# Side Chains at a Minibinder Interface: A Staphylococcal SWIM-Type Domain Protein as Target

The target is a SWIM-type domain-containing protein from Staphylococcus, possibly one domain of it. SWIM domains are small zinc-binding modules.

Target sequence: MGLLDIASIRSIERGFNYYQSECVINLKSFSETQHEAEVKGSGNKVYRCYIDMEHPRKSICNCPHADGRRVICKHMIALLFTASPEAANKHIMMLNEVEEDYQLRRNMWIDSLKEMINDMSEEELRDAYLNMLIEHGEMAELFGLDEEEEMFEDEFY

The binder is a 92-residue minibinder built from five helices.

Starting design: MRRIRELYREIRELFRRAREEFRRRGEEEEFRELFREMLRNDGLPFLVMEVFRALGNLDDFLEFLEDLIEVLREEGAGAIREYTLLVNRYKR

A model of the two together, with the target as the first chain:
Amino acid sequence: MGLLDIASIRSIERGFNYYQSECVINLKSFSETQHEAEVKGSGNKVYRCYIDMEHPRKSICNCPHADGRRVICKHMIALLFTASPEAANKHIMMLNEVEEDYQLRRNMWIDSLKEMINDMSEEELRDAYLNMLIEHGEMAELFGLDEEEEMFEDEFY
Amino acid sequence: MRRIRELYREIRELFRRAREEFRRRGEEEEFRELFREMLRNDGLPFLVMEVFRALGNLDDFLEFLEDLIEVLREEGAGAIREYTLLVNRYKR
């Protein structure tokens, strides 16, 4: 059970962002599984971070979130991705796979909508479109959106 | 056609309730900004609805929306989609 199995979803997402922004500096590796580095934080602060990939709960960071606690912070995750190209590549591949799977499900849903539309008469289509415009207008009013701007840019591209 | 109309009504009611909760918290403007960004991101509303179904209740969904508002504020609109994908992956 590694760092990514223990960390919160928020810490994983933030840590990957930090990794991509090259916030990890002065990496020092003691072994294939034990690493330390400095991680740039907000406000020009720099935190000292150590990870143990075999014993994740031994990992330490002096940031306010992790200092004195047994939690996996975003800085530890950023260090993990920097120290382990394999972990970083695996995370990237997972994100791509999730995106592809989502696009497949969405396209299947769109295809089912097309089948429904093809079975409708002209009168049914006109009624459905009117109802959709009414529902969209009510939603735009509910959320305080510019109805013309949203219809023109977001719904009709 | 019946199933799609029911789904649309459920989506509308879900977001209406979410808006009311954020209004009570004094965070209505943050919610409106999030919703606007969701509409600008092709496919994101569908993905967010998948998160709702995976979580199965309004309270957990509201917590997710609070996280999205924070993501938008701290990291920008591009990170919203990535975080939503991650939540979908881990919550099934």
């Amino acid at each position: 059970m590694g760092l990514l199995d223990i960390a919160s979803i928020r810490s994983i997402e933030r840590g990957f962002n930090y990794y991509q922004s090259e916030c990890v500096i002065n990496l020092k590796s003691f072994s294939e599984t034990q690493h330390e580095a400095e991680v740039k934080g907000s406000g020009n602060k720099v935190y000292r971070c150590y990870i143990d990939m075999e014993h994740p709960r031994k990992s330490i960071c002096n940031c306010p979130h992790a200092d004195g606690r047994r939690v996996i912070c975003k800085h530890m995750i950023a260090l993990l991705f920097t120290a382990s190209p394999e972990a970083a590549n695996k995370h990237i591949m997972m994100l791509n796979e999730v995106e592809e799977d989502y696009q497949l499900r969405r396209n299947m849903w769109i295809d089912s909508l097309k089948e429904m539309i093809n079975d409708m008469s002209e009168e049914e289509l006109r009624d459905a479109y009117l109802n959709m415009l009414i529902e969209h207008g009510e939603m735009a009013e509910l959320f305080g959106l510019d109805e013309e701007e949203e219809m023109f840019e977001d719904e009709f591209y | 056609m019946r199933r799609i109309r029911e789904l649309y009504r459920e989506i509308r009611e879900l977001f209406r309730r979410a808006r009311e909760e954020f209004r009570r918290r004094g965070e209505e403007e943050e919610f409106r900004e999030l919703f606007r960004e969701m509409l600008r991101n092709d496919g994101l509303p569908f993905l967010v609805m998948e998160v709702f179904r995976a979580l199965g209740n309004l309270d957990d969904f509201l917590e997710f929306l609070e996280d999205l508002i924070e993501v938008l504020r701290e990291e920008g609109a591009g990170a919203i989609r990535e975080y939503t994908l991650l939540v979908n992956r881990y919550k099934r």

Every structure and every outcome below was computed; nothing here was measured in an assay.

In the starting model, binder helices 1 and 2 lay along the target's E135 to L145 stretch, where acidic residues (E135, E138) sit beside nonpolar ones (M139, L142, F143). Binder helix 3 met target Y102, R105 and R106. Helix 4 held a row of acids, E70, E74 and E75, against target R10 and R14. Helix 5 set Y83, L85, L86 and V87 against I9, M94, L95 and V98.

Each trial applied its substitutions together to the working design, the best so far. If the prediction improved, all were kept; otherwise all were dropped. In the notation used here, R19Y means that arginine 19 of the binder was replaced by tyrosine.

1. Trial 1 combined R19Y/R32F/L39K. On helix 1, R19 hydrogen-bonded to the backbone of target L142 and packed against L142 and F143. On helix 2, R32 bonded to the backbone of G144, while L39 only grazed L145, E150 and D154. The predicted consequence of R19Y/R32F/L39K for complex formation with the target was no real difference. The working design stayed as it was. Y19 kept F143 but lost the backbone bond, F32 made little contact, and K39 formed a salt bridge with E147. That new charge pair may have offset the lost hydrogen bonds.

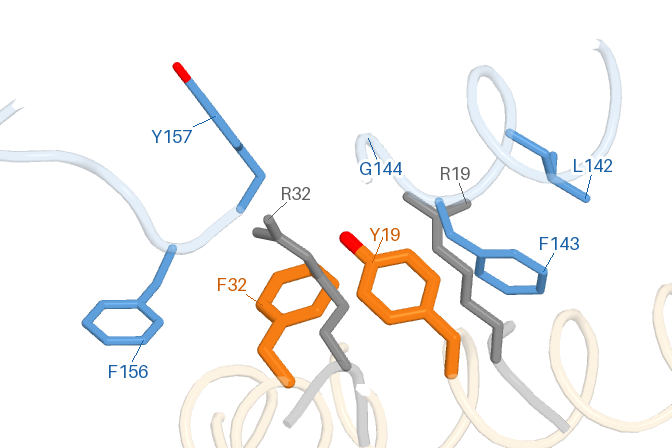
Close-up of R19Y and R32F near target residues L142, F143 and G144, with old side chains gray, new ones orange and the target's residues blue. Only one of the repeated predictions is pictured each time, with dashes for its possible hydrogen bonds; the text counts only contacts that most of the models share.

2. Trial 2 combined F35L/L39R/E75S. F35, on helix 2, packed against target M139, F143 and L145; L39 sat lightly at the edge of the same region. On helix 4, E75 paired with R10 and hydrogen-bonded to N17, though it also lay near the like-charged E13. The predicted grip of the F35L/L39R/E75S variant on the target loosened severely, and the set was dropped. The model gave no pose reliable enough for reading new contacts. Serine cannot supply the negative charge that E75 offered R10, which may be part of the cause.

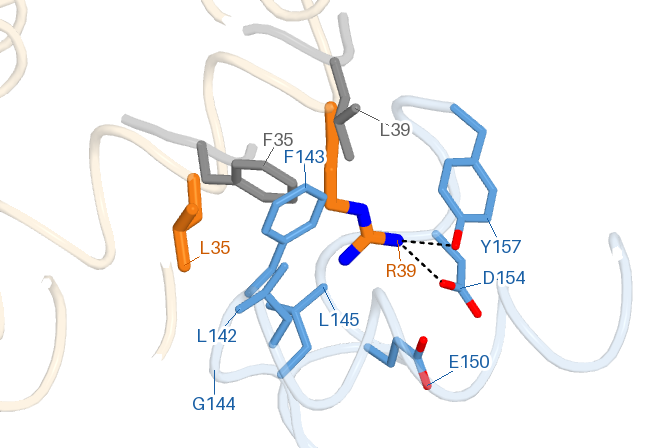
Close-up of F35L and L39R near target residues L142, F143, L145 and E150.

3. Trial 3 combined R19I/A79I/Y83S. R19 held the L142 backbone and packed on L142 and F143, as before. On helix 5, A79 lay close to target E13 with little contact, and Y83 packed against I9, R10 and E13. In this binder, R19I/A79I/Y83S was predicted to reduce binding sharply, so the working design was unchanged. Again the variant's interface could not be read with confidence. One plausible contributor is Y83S, since serine is far too small to replace a tyrosine ring, but the three changes were not separated.

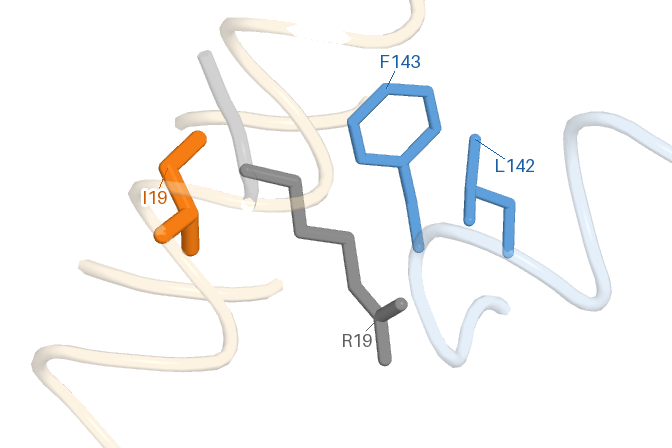
Close-up of R19I, with the variant laid onto the earlier design's pose, near target residues L142 and F143.

4. Trial 4 combined F35M/L39M/E82T. F35 packed on target M139, F143 and L145, L39 had slight contact nearby, and E82, on helix 5, packed on L95. Carrying F35M/L39M/E82T, the complex with the target was predicted to be more stable than the working design. All three substitutions were carried forward. M35 kept only F143, but M39 now packed on M139 and F143; T82 merely brushed L95. Elsewhere L85 gained Y102 and R19 lost F143. Methionine's long nonpolar chain probably suits this greasy patch, though the share of each change is unknown.

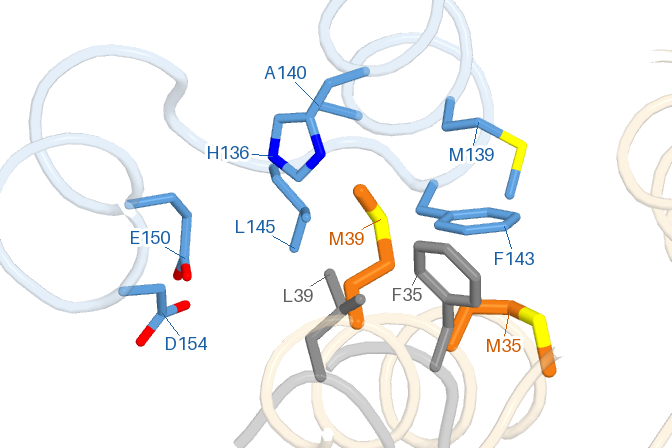
Close-up of F35M and L39M near target residues M139, F143 and L145.

5. Trial 5 combined D67I/E70N/L86I. On helix 4, D67 packed on target R10 and E70 formed salt bridges with R10 and R14. On helix 5, L86 packed on E13, M94 and L95. What D67I/E70N/L86I did to binding, by prediction, was weaken it, and the set was discarded. I67 and N70 had only slight contact with R10, and I86 exchanged M94 for I9. The likely reason is electrostatic: two acids facing basic target residues had gone.

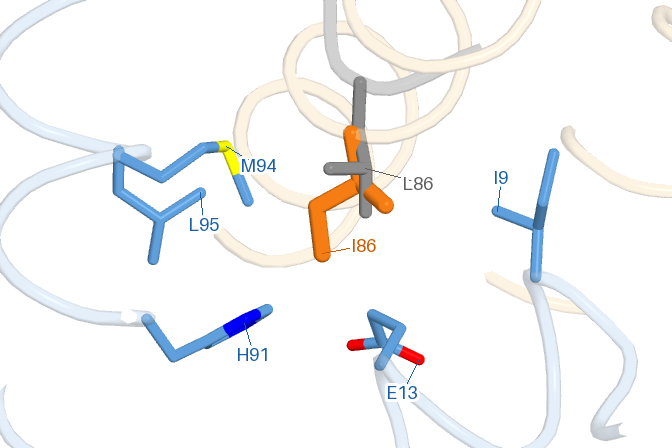
Close-up of L86I near target residues I9, E13, M94 and L95.

6. Trial 6 combined Y8R/I11R/M39L. On helix 1, Y8 packed on target M132 and I11 lay near M139 without much contact; on helix 2, M39 packed on M139 and F143. The expected consequence of Y8R/I11R/M39L for complex formation with the target was about the same binding as before. Nothing was carried forward. R8 formed a salt bridge with E135, but R12 lost its own bridge to that residue. R11 added little, and L39 kept only F143. The balance may reflect one arginine replacing another as the partner of E135.

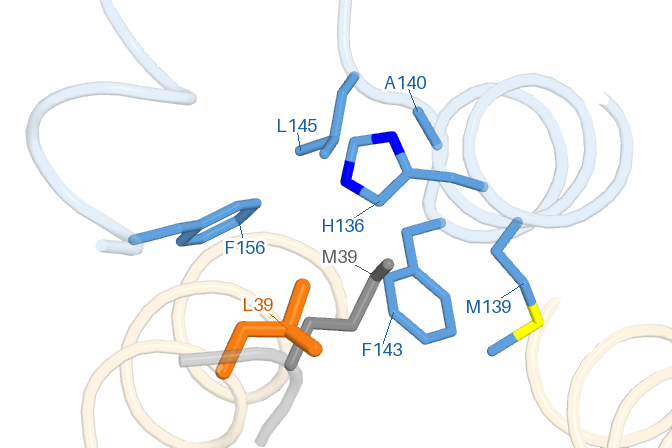
Close-up of M39L near target residues M139, F143 and L145.

7. Trial 7 combined R12M/L47I/V87H. R12, on helix 1, made salt bridges with target E135 and E138 and packed on E138 and M139. L47, on helix 3, packed on Y102, and V87, on helix 5, packed on I9. The predicted grip of the R12M/L47I/V87H variant on the target neither tightened nor loosened, and the working design stood. M12 packed on E138, M139 and L142, while R5 picked up a salt bridge with E135. I47 and H87 kept their predecessors' contacts. Nonpolar packing and the relocated charge pair may have made up for the lost bridges.

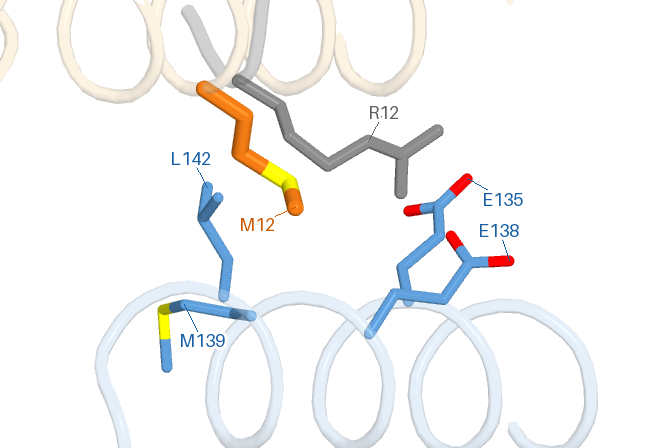
Close-up of R12M near target residues E135, E138, M139 and L142.

8. Trial 8 combined L47E/L85F. L47 packed on target Y102 from helix 3; L85 packed on V98 and Y102 from helix 5. In this binder, L47E/L85F was predicted to reduce binding, and neither change was kept. E47 did form a salt bridge with R105, but it no longer packed on Y102. F85 touched the same residues as leucine had. Perhaps the new charge pair did not repay the lost nonpolar contact; the larger ring at position 85 cannot be excluded as a cause.

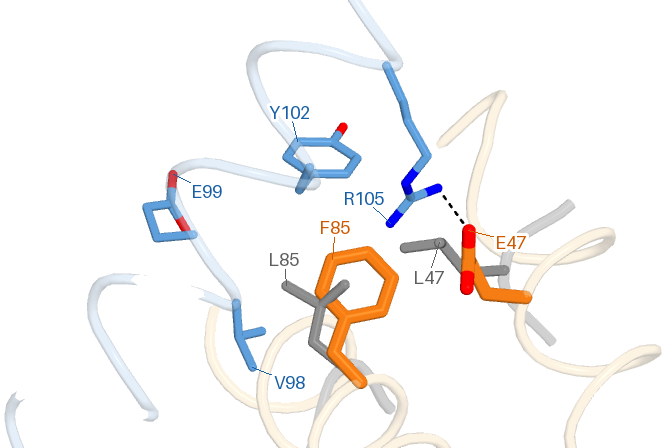
Close-up of L47E and L85F near target residues V98, Y102 and R105.

9. Trial 9 combined R12N/R32L/Y83V. R12 bridged target E135 and E138, R32 lay lightly against F143 and G144, and Y83 packed on I9, R10 and E13. Carrying R12N/R32L/Y83V, the complex with the target was predicted to be far less stable than the working design, which was retained. No trustworthy bound arrangement emerged to show what replaced those contacts. Asparagine has neither arginine's charge nor its reach, and valine lacks tyrosine's ring, so either change could have contributed.

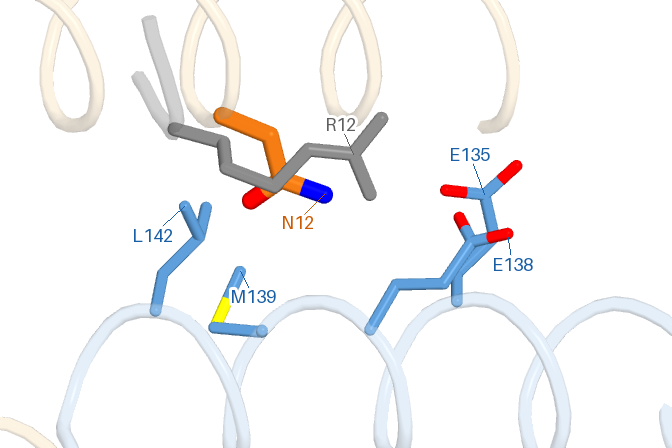
Close-up of R12N near target residues E135, E138, M139 and L142.

10. Trial 10 combined I4F/E74Y/L85M. I4, on helix 1, packed on target L113. E74, on helix 4, bridged R10 and R14, and L85 packed on V98 and Y102. What I4F/E74Y/L85M did to binding, by prediction, was weaken it, so the set was put aside. F4 gained M116, but Y74 had no lasting contact and M85 exchanged Y102 for E99. D67 and E75 gained bridges to R10 and R14 respectively, while E70 lost R14. Removing the negative charge at position 74 is a reasonable suspect.

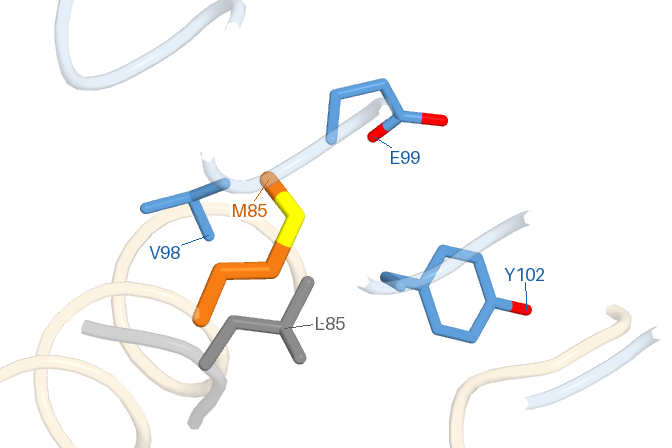
Close-up of L85M near target residues V98, E99 and Y102.

11. Trial 11 combined I4F/F15Y/F31Y. I4 packed on target L113 and F15, also on helix 1, on F143; F31, on helix 2, had no lasting contact in the working design. The modelled consequence of I4F/F15Y/F31Y for complex formation with the target was a loss. The working design was kept. Yet F4 added M116, Y15 added L142, and Y31 packed on F143 and hydrogen-bonded to the L142 backbone. R19 moved its backbone bond from L142 to E141, and R5 lost N131. These contacts do not explain the decline.

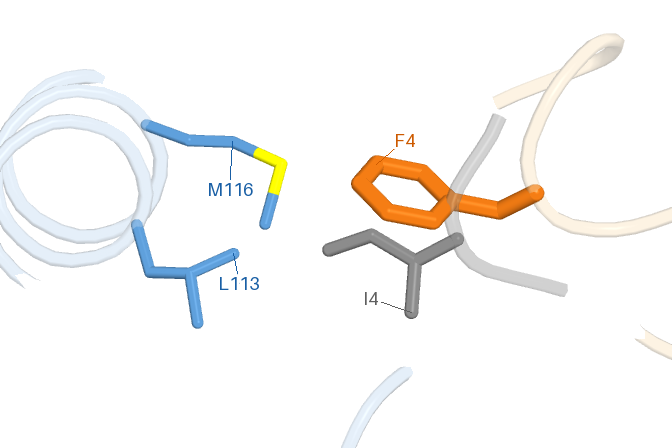
Close-up of I4F near target residues L113 and M116.

12. Trial 12 combined R16E/G43E. R16, on helix 1, packed on target L142. G43, on helix 3, made slight contact with Y102 and had no side chain to offer. The predicted grip of the R16E/G43E variant on the target tightened, and both substitutions entered the working design. E16 still packed on L142. E43 hydrogen-bonded to Y102, packed on it and formed a salt bridge with R106. An acid facing a basic residue probably helped, although G43E was never tested apart from R16E.

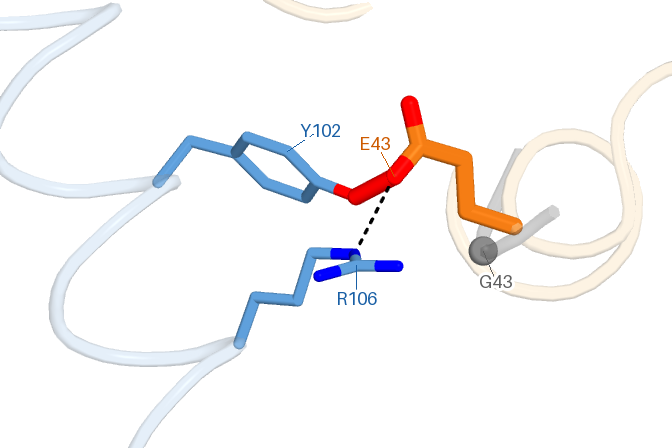
Close-up of G43E near target residues Y102 and R106.

13. Trial 13 combined R5L/V71I/E75A. R5, on helix 1, packed on target N131. On helix 4, V71 packed on R10, and E75 bridged R10 and hydrogen-bonded to N17. In this binder, R5L/V71I/E75A was predicted to reduce binding, and all three were dropped. L5 packed on N131 and M132, but neither I71 nor A75 held a lasting contact. Loss of the charged and polar contacts of E75 may account for some of the drop.

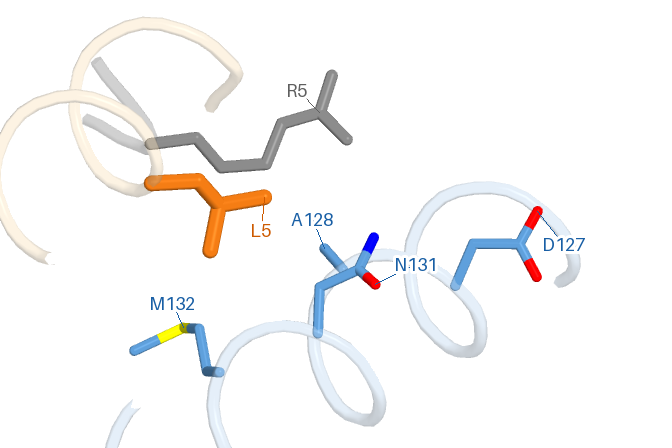
Close-up of R5L near target residues N131 and M132.

14. Trial 14 combined L47F/K91R. L47 packed on target Y102, and K91, near the end of helix 5, only skimmed I9. Carrying L47F/K91R, the complex with the target was predicted to be less stable than the working design, so the latter was left alone. F47 packed on both Y102 and R105, R91 behaved like the lysine, and F46 gained W109. R32 lost its bond to the F143 backbone. Overall, the contacts give no clear reason for the result.

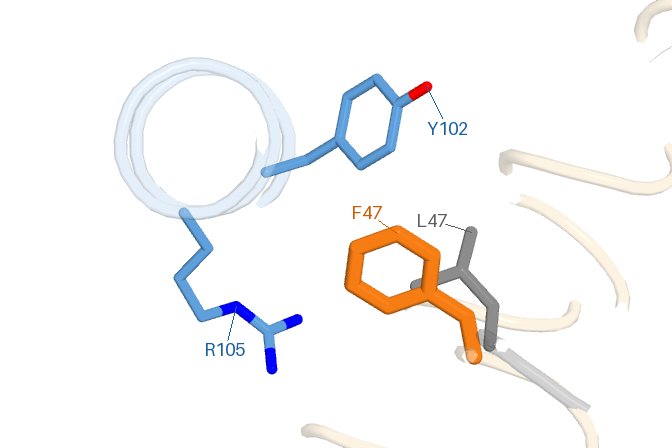
Close-up of L47F near target residues Y102 and R105.

15. Trial 15 combined Y8R/D42S/L85V. Y8 packed on target M132, D42, in the loop before helix 3, had no lasting contact, and L85 packed on V98 and Y102. What Y8R/D42S/L85V did to binding, by prediction, was strengthen it, and all three were carried forward. R8 formed a salt bridge with E135, S42 remained without contact, and V85 kept Y102 but not V98. E43 also gained W109, and R32 gained L145. The opposite charges of R8 and E135 offer a likely partial reason.

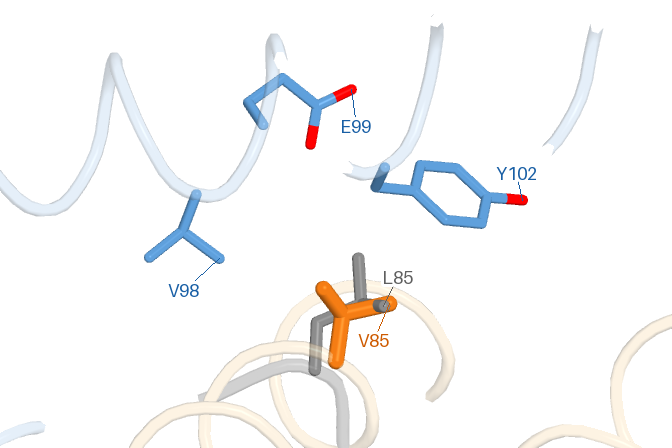
Close-up of L85V near target residues V98, E99 and Y102.

16. Trial 16 combined E50D/D67W. E50, on helix 3, had slight contact with target R105, and D67, on helix 4, packed on R10. The predicted consequence of E50D/D67W for complex formation with the target was a large loss. The working design remained in place. The model offered no dependable view of the altered interface. Tryptophan is bulky and uncharged where a small acid had faced an arginine, which may have been disruptive.

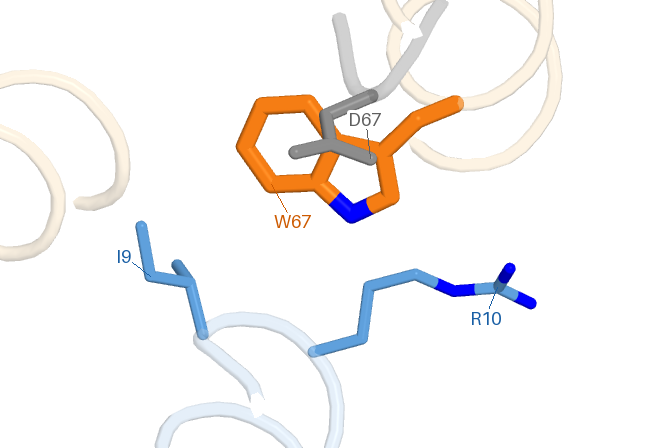
Close-up of D67W near target residues I9 and R10.

The best design overall was therefore the one reached in trial 15, carrying Y8R/R16E/F35M/L39M/D42S/G43E/E82T/L85V. It was predicted to bind far better than the starting design.

Final design: MRRIRELRREIRELFERAREEFRRRGEEEEFRELMREMMRNSELPFLVMEVFRALGNLDDFLEFLEDLIEVLREEGAGAIRTYTVLVNRYKR

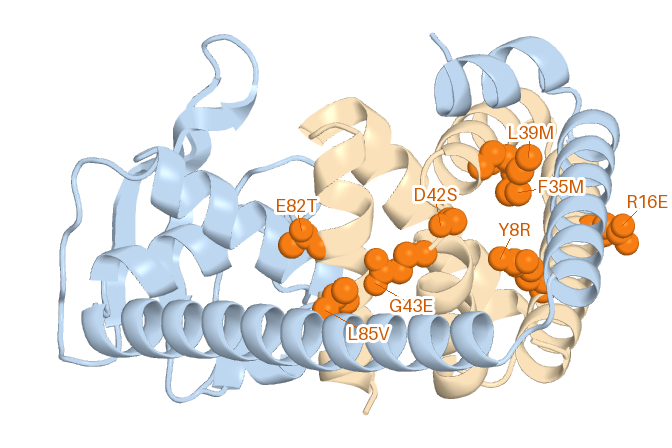
The whole final complex, with the target pale blue, the binder pale orange and the side chains that differ from the start shown as orange spheres.

What does this target want from a binder? The predictions favor acids on helix 4. E70, E74 and E75 face target R10 and R14, with D67 beside R10, and every set that neutralized one of them was predicted to be weaker. On helix 3, E43 suits Y102 and R106. Position 47 favors a nonpolar, branched side chain against Y102: leucine served, isoleucine sat in a neutral set, and glutamate and phenylalanine sat in weaker ones.

On helix 5, Y83 is best left alone, since both sets that replaced it, with serine or valine, fell sharply. Position 85 seems to prefer valine to phenylalanine or methionine. On helix 1, arginine at position 8 can pair with E135, though it appeared in one neutral set as well as a stronger one. Position 12 accepted arginine or methionine, whereas asparagine appeared in a set that failed badly. I4F appeared twice, both times in weaker sets despite added contact. On helix 2, methionines at positions 35 and 39 suit the nonpolar surface around M139 and F143.

Because substitutions were always tested in groups, these are leanings rather than isolated effects. The predictions advise against removing acids that face target arginines, shrinking Y83, or assuming that a larger side chain with more contacts must bind better.